Student: The target is the PKD domain-containing protein from Chloroflexota, or perhaps one domain of it: MRRGFWIAFWGVLTAAVWRGALLPASVRNVQMSRLHGLGPTSVGFRWGYGAGARPQSIIFDLSMGDGATGSITTDGEATEAEVPLGAAHAGPYQISATATYRILGVVQTREYRFSGEL
The binder we start from is a minibinder of 74 residues: QAEPGEKFVISWKFRNPRGNVRHTVIYRNRDSGRYRAIVARIRAADGRPTVRARRGLASHRAALRFVAEQVADD
Everything said here about structure and binding comes from computation, not from a measurement.

Student: The first mutation is V67L, on the binder's helix. V67 packs against the target's P84. What does a slightly larger greasy side chain do there?

Tutor: Predicted affinity is essentially unchanged, so the starting design remains the reference. L67 has only slight contact with P84. The extra carbon probably doesn't fit this spot any better, though nothing suggests it does harm.

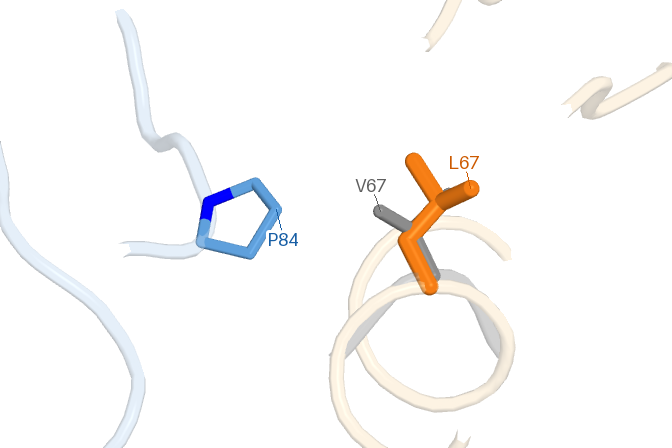
V67L on the binder, with the old side chain in gray, the new one in orange and the target's P84 in blue. Only one of the repeated predictions is pictured each time, with dashes for its possible hydrogen bonds; some don't hold up in repeat predictions, and the text doesn't count them.

Student: Next is R15Q, near the end of the binder's first strand. R15 pairs with the target's T69 through a backbone-to-backbone hydrogen bond. Does losing the charge matter?

Tutor: The calculation sees no real difference, and the reference stays. Q15 keeps the same backbone bond to T69. Since that bond doesn't depend on the side chain, a neutral polar residue can plausibly stand in for arginine.

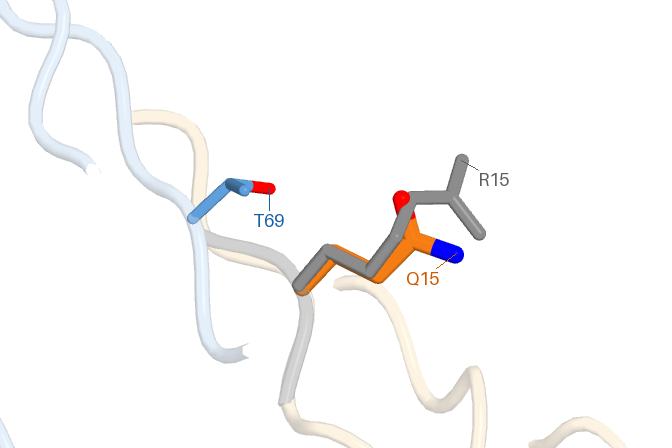
R15Q on the binder, beside the target's T69.

Student: Round three is F14K, on the same strand. F14 lies against the target's A68, T69, L85 and H89. Can a charged chain replace an aromatic ring?

Tutor: It is predicted to bind about as well as the reference, which stays. K14 still packs on L85 and H89, and its side chain hydrogen-bonds to H89 and to the backbone of L85. Nearby, the binder's P17 gives up D66 and H89 for G67, while I10 gains T74 and the binder's own A68 gains P84. The new polar bonds may make up for the lost aromatic surface.

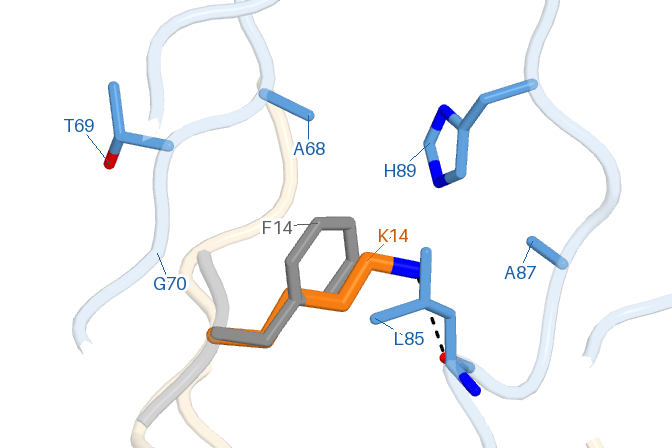
F14K on the binder, with the target's A68, T69, G70, L85, A87 and H89.

Student: Now L64I, on the helix. L64 packs on the target's E82. The two side chains have the same number of carbons, only branched differently. Is that enough to matter?

Tutor: It is predicted to bind better, so the reference now carries L64I. The contacts don't say why: I64 packs on E82 just as leucine did, and V71, further along the helix, even loses its packing on P84.

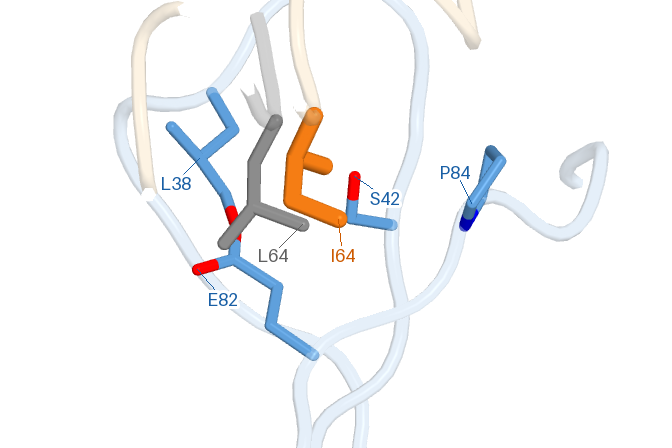
L64I on the binder, with the target's L38, S42, E82 and P84.

Student: Back to position 15, with R15F. In the reference, R15 still makes its backbone bond to the target's T69. What happens with a large aromatic side chain?

Tutor: The mutation is strongly disfavored by the calculation, and the reference stays. The model no longer settles on a trustworthy placement for the binder, so there are no new contacts to read. Glutamine was tolerated here, so the trouble may be putting a bulky, greasy group where a polar one sat.

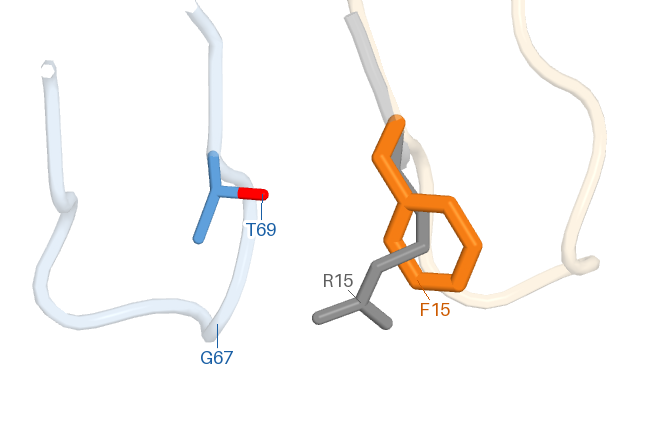
R15F on the binder, with the target's G67 and T69.

Student: The next mutation is A68P, in the middle of the binder's helix. The binder's A68 only grazes the target's P84. Does proline change much?

Tutor: Predicted binding is far worse, and the reference is kept. Again the binder has no reliable placement. Proline lacks the backbone NH that a helix uses for its internal hydrogen bonds, so the likely damage is to the helix itself rather than to a contact.

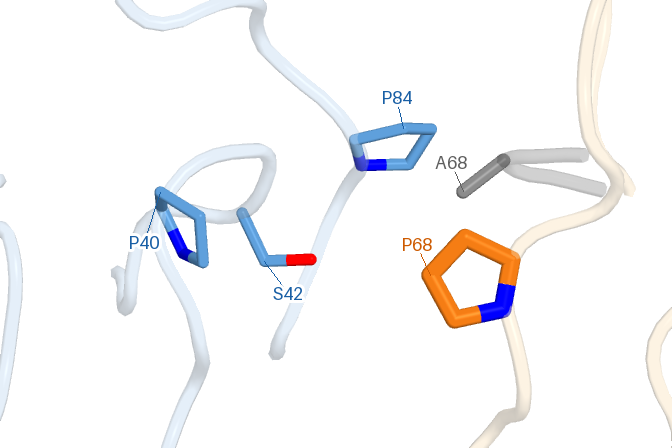
A68P on the binder, with the target's P40, S42 and P84.

Student: Then F14T. The phenylalanine still covers the target's A68, T69, L85 and H89. Could a small polar residue do its job?

Tutor: It is predicted to weaken binding greatly, and the reference stays. No dependable pose comes out. Threonine is much smaller than phenylalanine and lacks lysine's long reach, so it probably leaves much of this patch uncovered.

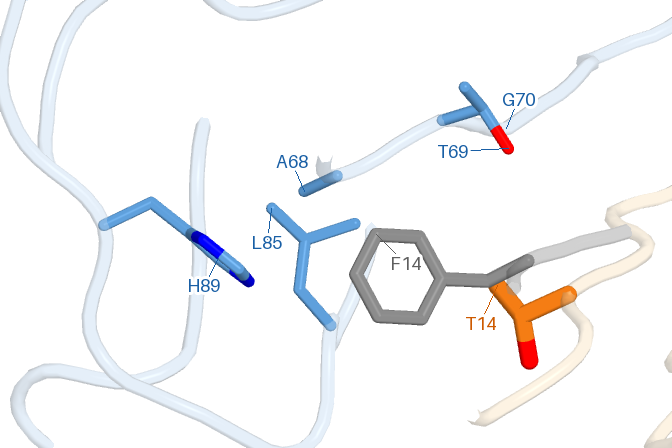
F14T on the binder, with the target's A68, T69, G70, L85 and H89.

Student: What about F14L, which gives up the ring at that position but stays greasy?

Tutor: Predicted affinity is far lower here too, and the reference doesn't change. The model can't place this binder with confidence either. Being hydrophobic seems not to be enough: leucine has neither the flat aromatic surface of phenylalanine nor the hydrogen-bonding group of lysine.

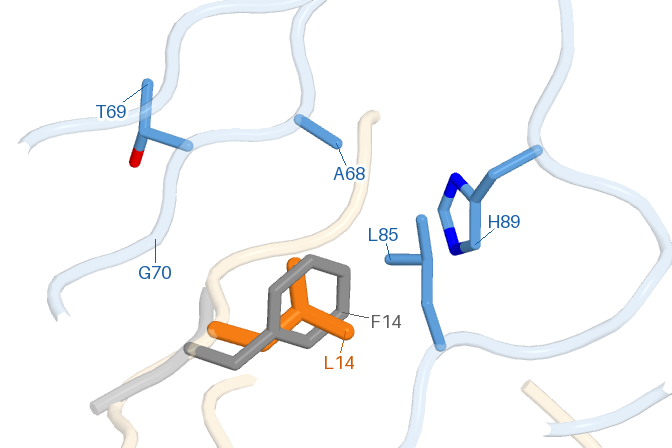
F14L on the binder, tried in the reference carrying L64I, with the target's A68, T69, G70, L85 and H89.

Student: Round nine is E69V, on the helix. E69 has no steady contact with the target. Is it free to change?

Tutor: Not according to the calculation, which puts it far behind the reference. The reference stays. The predicted pose becomes unreliable, and with no contact to lose, the interface doesn't explain the drop.

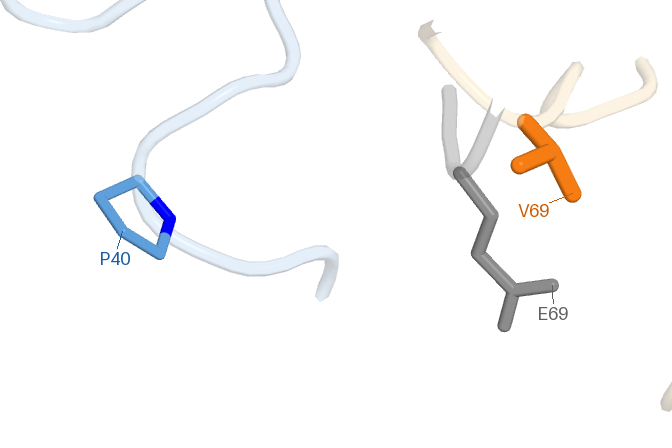
E69V on the binder, with the target's P40.

Student: Next, R61F, near the start of the helix. In the current reference, R61 packs on the target's L38. Would an aromatic ring suit that leucine better?

Tutor: It is predicted to bind worse, so the reference stays. F61 does pack on L38, and other contacts appear: K7 forms a salt bridge with D75, I64 reaches L38, and V71 packs on P84. Those gains don't account for the result. One possibility is that a large greasy residue is a poor exchange for a polar one here.

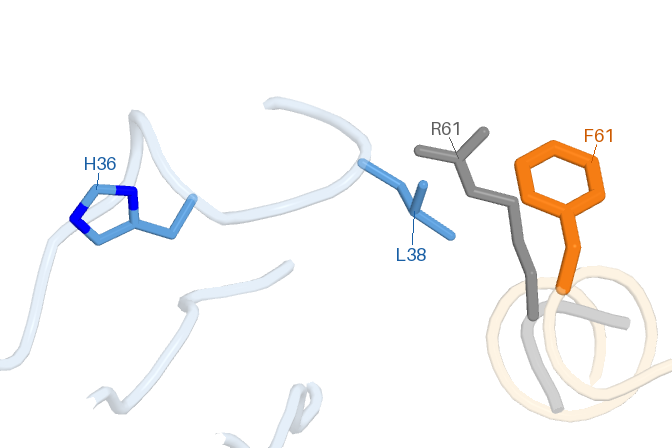
R61F on the binder, with the target's H36 and L38.

Student: Now V71I, toward the end of the helix. V71 has no steady contact with the target in the reference. What could one more carbon do?

Tutor: Predicted affinity is far higher, and the reference now carries L64I/V71I. I71 packs on the target's P84, L85 and G86, and the side chain of the binder's R22 picks up a hydrogen bond to the backbone of L85. The longer greasy side chain probably covers a hydrophobic patch that valine leaves open.

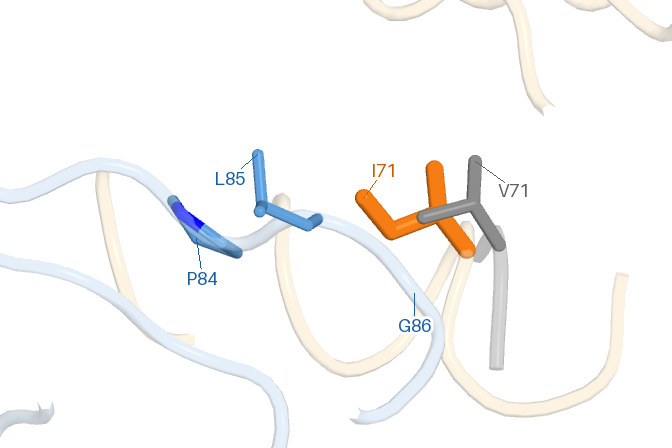
V71I on the binder, with the target's P84, L85 and G86.

Student: That R22 is the next to change, with R22Q on the second strand. Does a shorter, neutral side chain keep the bond to the backbone of L85?

Tutor: It shifts by one residue, and the mutation is favored by the calculation. The reference becomes L64I/V71I/R22Q. Q22 bonds to the backbone of the target's P84 instead, and V67 packs on P84 again, while W12 loses its own bond to that backbone. A neutral amide may simply suit this spot, where arginine's charge had no acidic partner among its listed contacts.

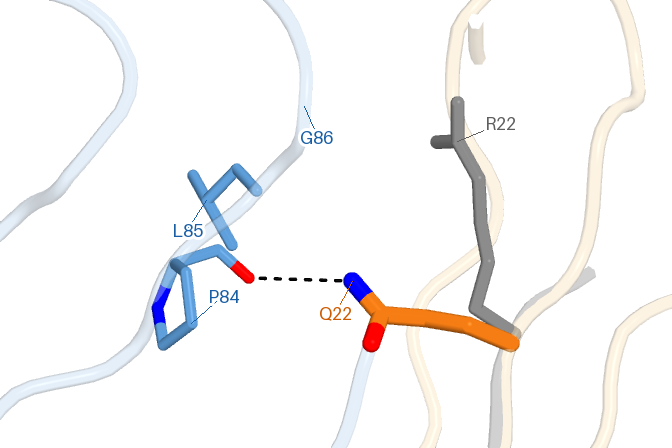
R22Q on the binder, with the target's P84, L85 and G86.

Student: Round thirteen is K13P, in the middle of the first strand. K13 holds a backbone-to-backbone hydrogen bond with the target's S71. Can proline sit there?

Tutor: It is predicted to weaken binding, so the reference stays. P13 still shows a backbone bond with S71 and packs on it, while Q22 loses its bond to the P84 backbone and W12 regains one. Proline has no backbone NH to offer, which may make it a poor strand residue even with that contact in place.

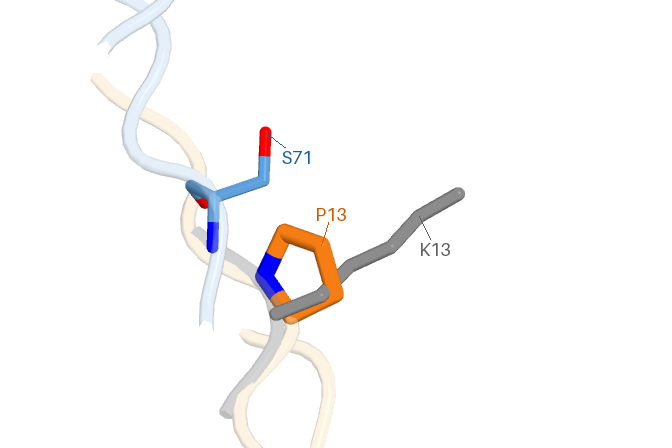
K13P on the binder, with the target's S71.

Student: F14L comes up again, now in the improved reference. F14 has the same four neighbors, the target's A68, T69, L85 and H89. Does the new background rescue leucine?

Tutor: No, predicted binding is again far worse, and the reference is unchanged. This time the contacts can be read: L14 packs only on L85. I10 loses T74, I64 loses P84 and Q22 loses its backbone bond, though W12 and P17 gain some contacts. The smaller, non-aromatic side chain probably covers too little of the patch.

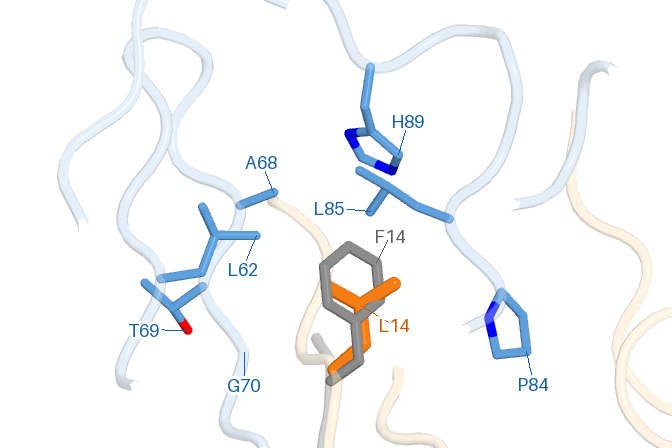
F14L on the binder, tried in the reference carrying L64I/V71I/R22Q, with the target's L62, A68, T69, G70, P84, L85 and H89.

Student: Then P17Q, in the loop after the first strand. P17 packs on the target's D66, A68 and H89. Is a polar side chain acceptable?

Tutor: The prediction hardly moves, and the reference stays. Q17 keeps D66 and forms side-chain hydrogen bonds to H89 and to the backbone of the target's A88. F14 also gains L62. The new polar bonds may roughly balance the packing that is lost.

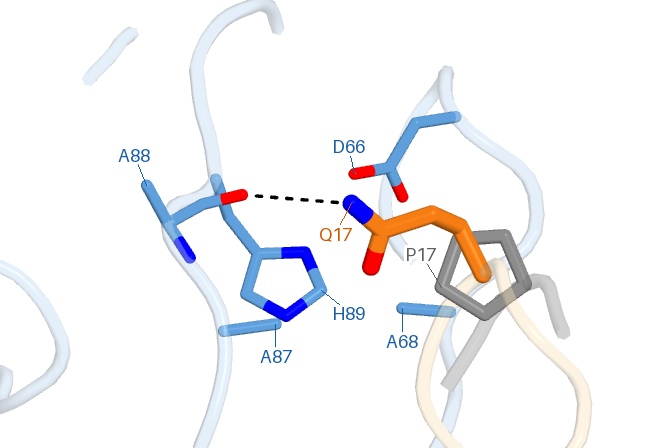
P17Q on the binder, with the target's D66, A68, A87, A88 and H89.

Student: Position 13 again, this time K13L. The lysine's listed contact is still its backbone bond with the target's S71. What does a greasy side chain change?

Tutor: Very little: predicted affinity is about level, and the reference stays. L13 keeps the backbone bond with S71. Unlike proline, leucine has a normal backbone, and the side chain itself seems to count for little here.

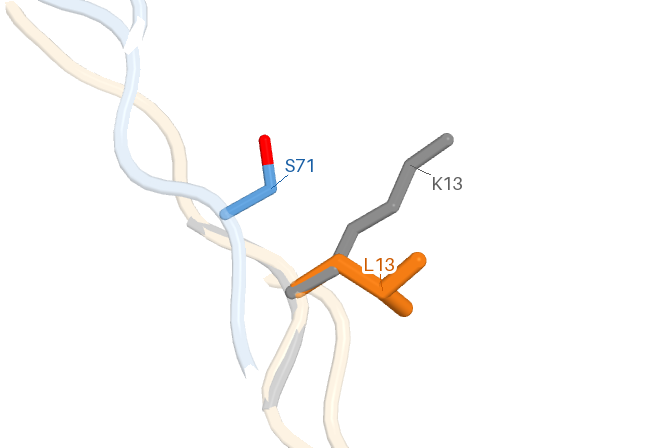
K13L on the binder, with the target's S71.

Student: R61N is next. In this reference, R61 forms a salt bridge with the target's E82. Surely losing that is costly?

Tutor: The calculation finds no clear cost, and the reference stays. N61 scarcely meets E82. The salt bridge therefore seems to add little to the prediction, and a smaller polar residue is accepted.

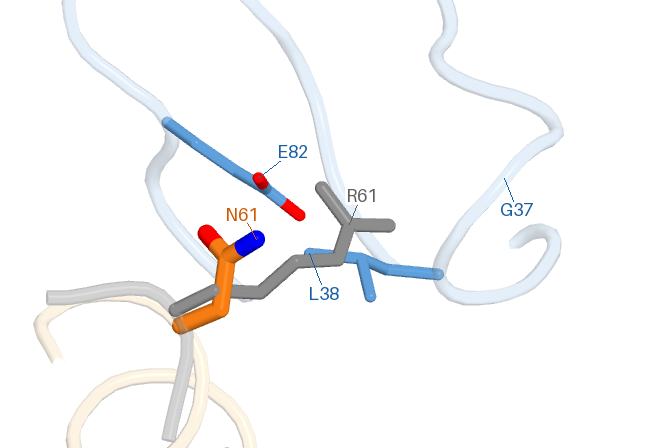
R61N on the binder, with the target's G37, L38 and E82.

Student: And F14W, which puts a bigger aromatic on the patch formed by the target's A68, T69, L85 and H89?

Tutor: It is predicted to do about as well as the reference, no better, so the reference stays. W14 keeps all four neighbors, adds L62, M64 and G70, and hydrogen-bonds to H89. Phenylalanine may already cover the part of the patch that matters most.

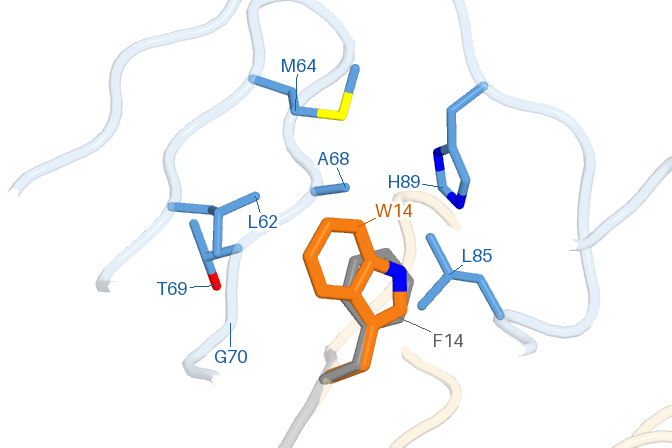
F14W on the binder, with the target's L62, M64, A68, T69, G70, L85 and H89.

Student: So which design finishes as the best?

Tutor: The one carrying L64I/V71I/R22Q, which is predicted to bind far better than the starting design. Its sequence: QAEPGEKFVISWKFRNPRGNVQHTVIYRNRDSGRYRAIVARIRAADGRPTVRARRGLASHRAAIRFVAEQIADD

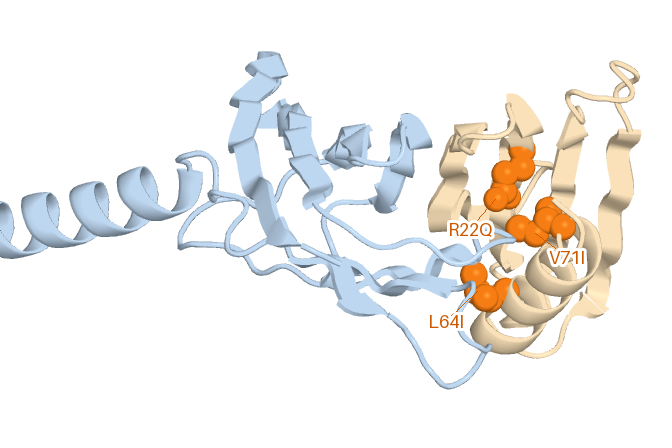
The whole final complex, with the target in pale blue, the binder in pale orange and the side chains that differ from the start as orange spheres.

Student: What does this target want from a binder?

Tutor: The predictions favor a strand that pairs with the target's T69, S71 and T73 through the backbones of binder residues 15, 13 and 11. At 13, lysine and leucine do equally well and proline does worse. At 15, arginine or glutamine serves, but phenylalanine is strongly disfavored.

Position 14 needs a side chain that covers the area around L85 and H89. Phenylalanine and tryptophan manage it, and lysine did in the starting design, with hydrogen bonds. Threonine and leucine fall far short.

On the helix, isoleucine is favored at 71, against P84, L85 and G86, and at 64, for reasons the contacts leave open. Position 67 takes valine or leucine. Position 61 accepts arginine or asparagine but not phenylalanine. Proline at 68 is best avoided, and so is valine at 69, although that loss is unexplained.

At 22, glutamine is preferred to arginine, with a bond to the backbone of P84. Position 17 takes proline or glutamine. F8, I10 and W12 also pack on the target's strands, but no mutation tests them, so their importance is only suggested by their contacts.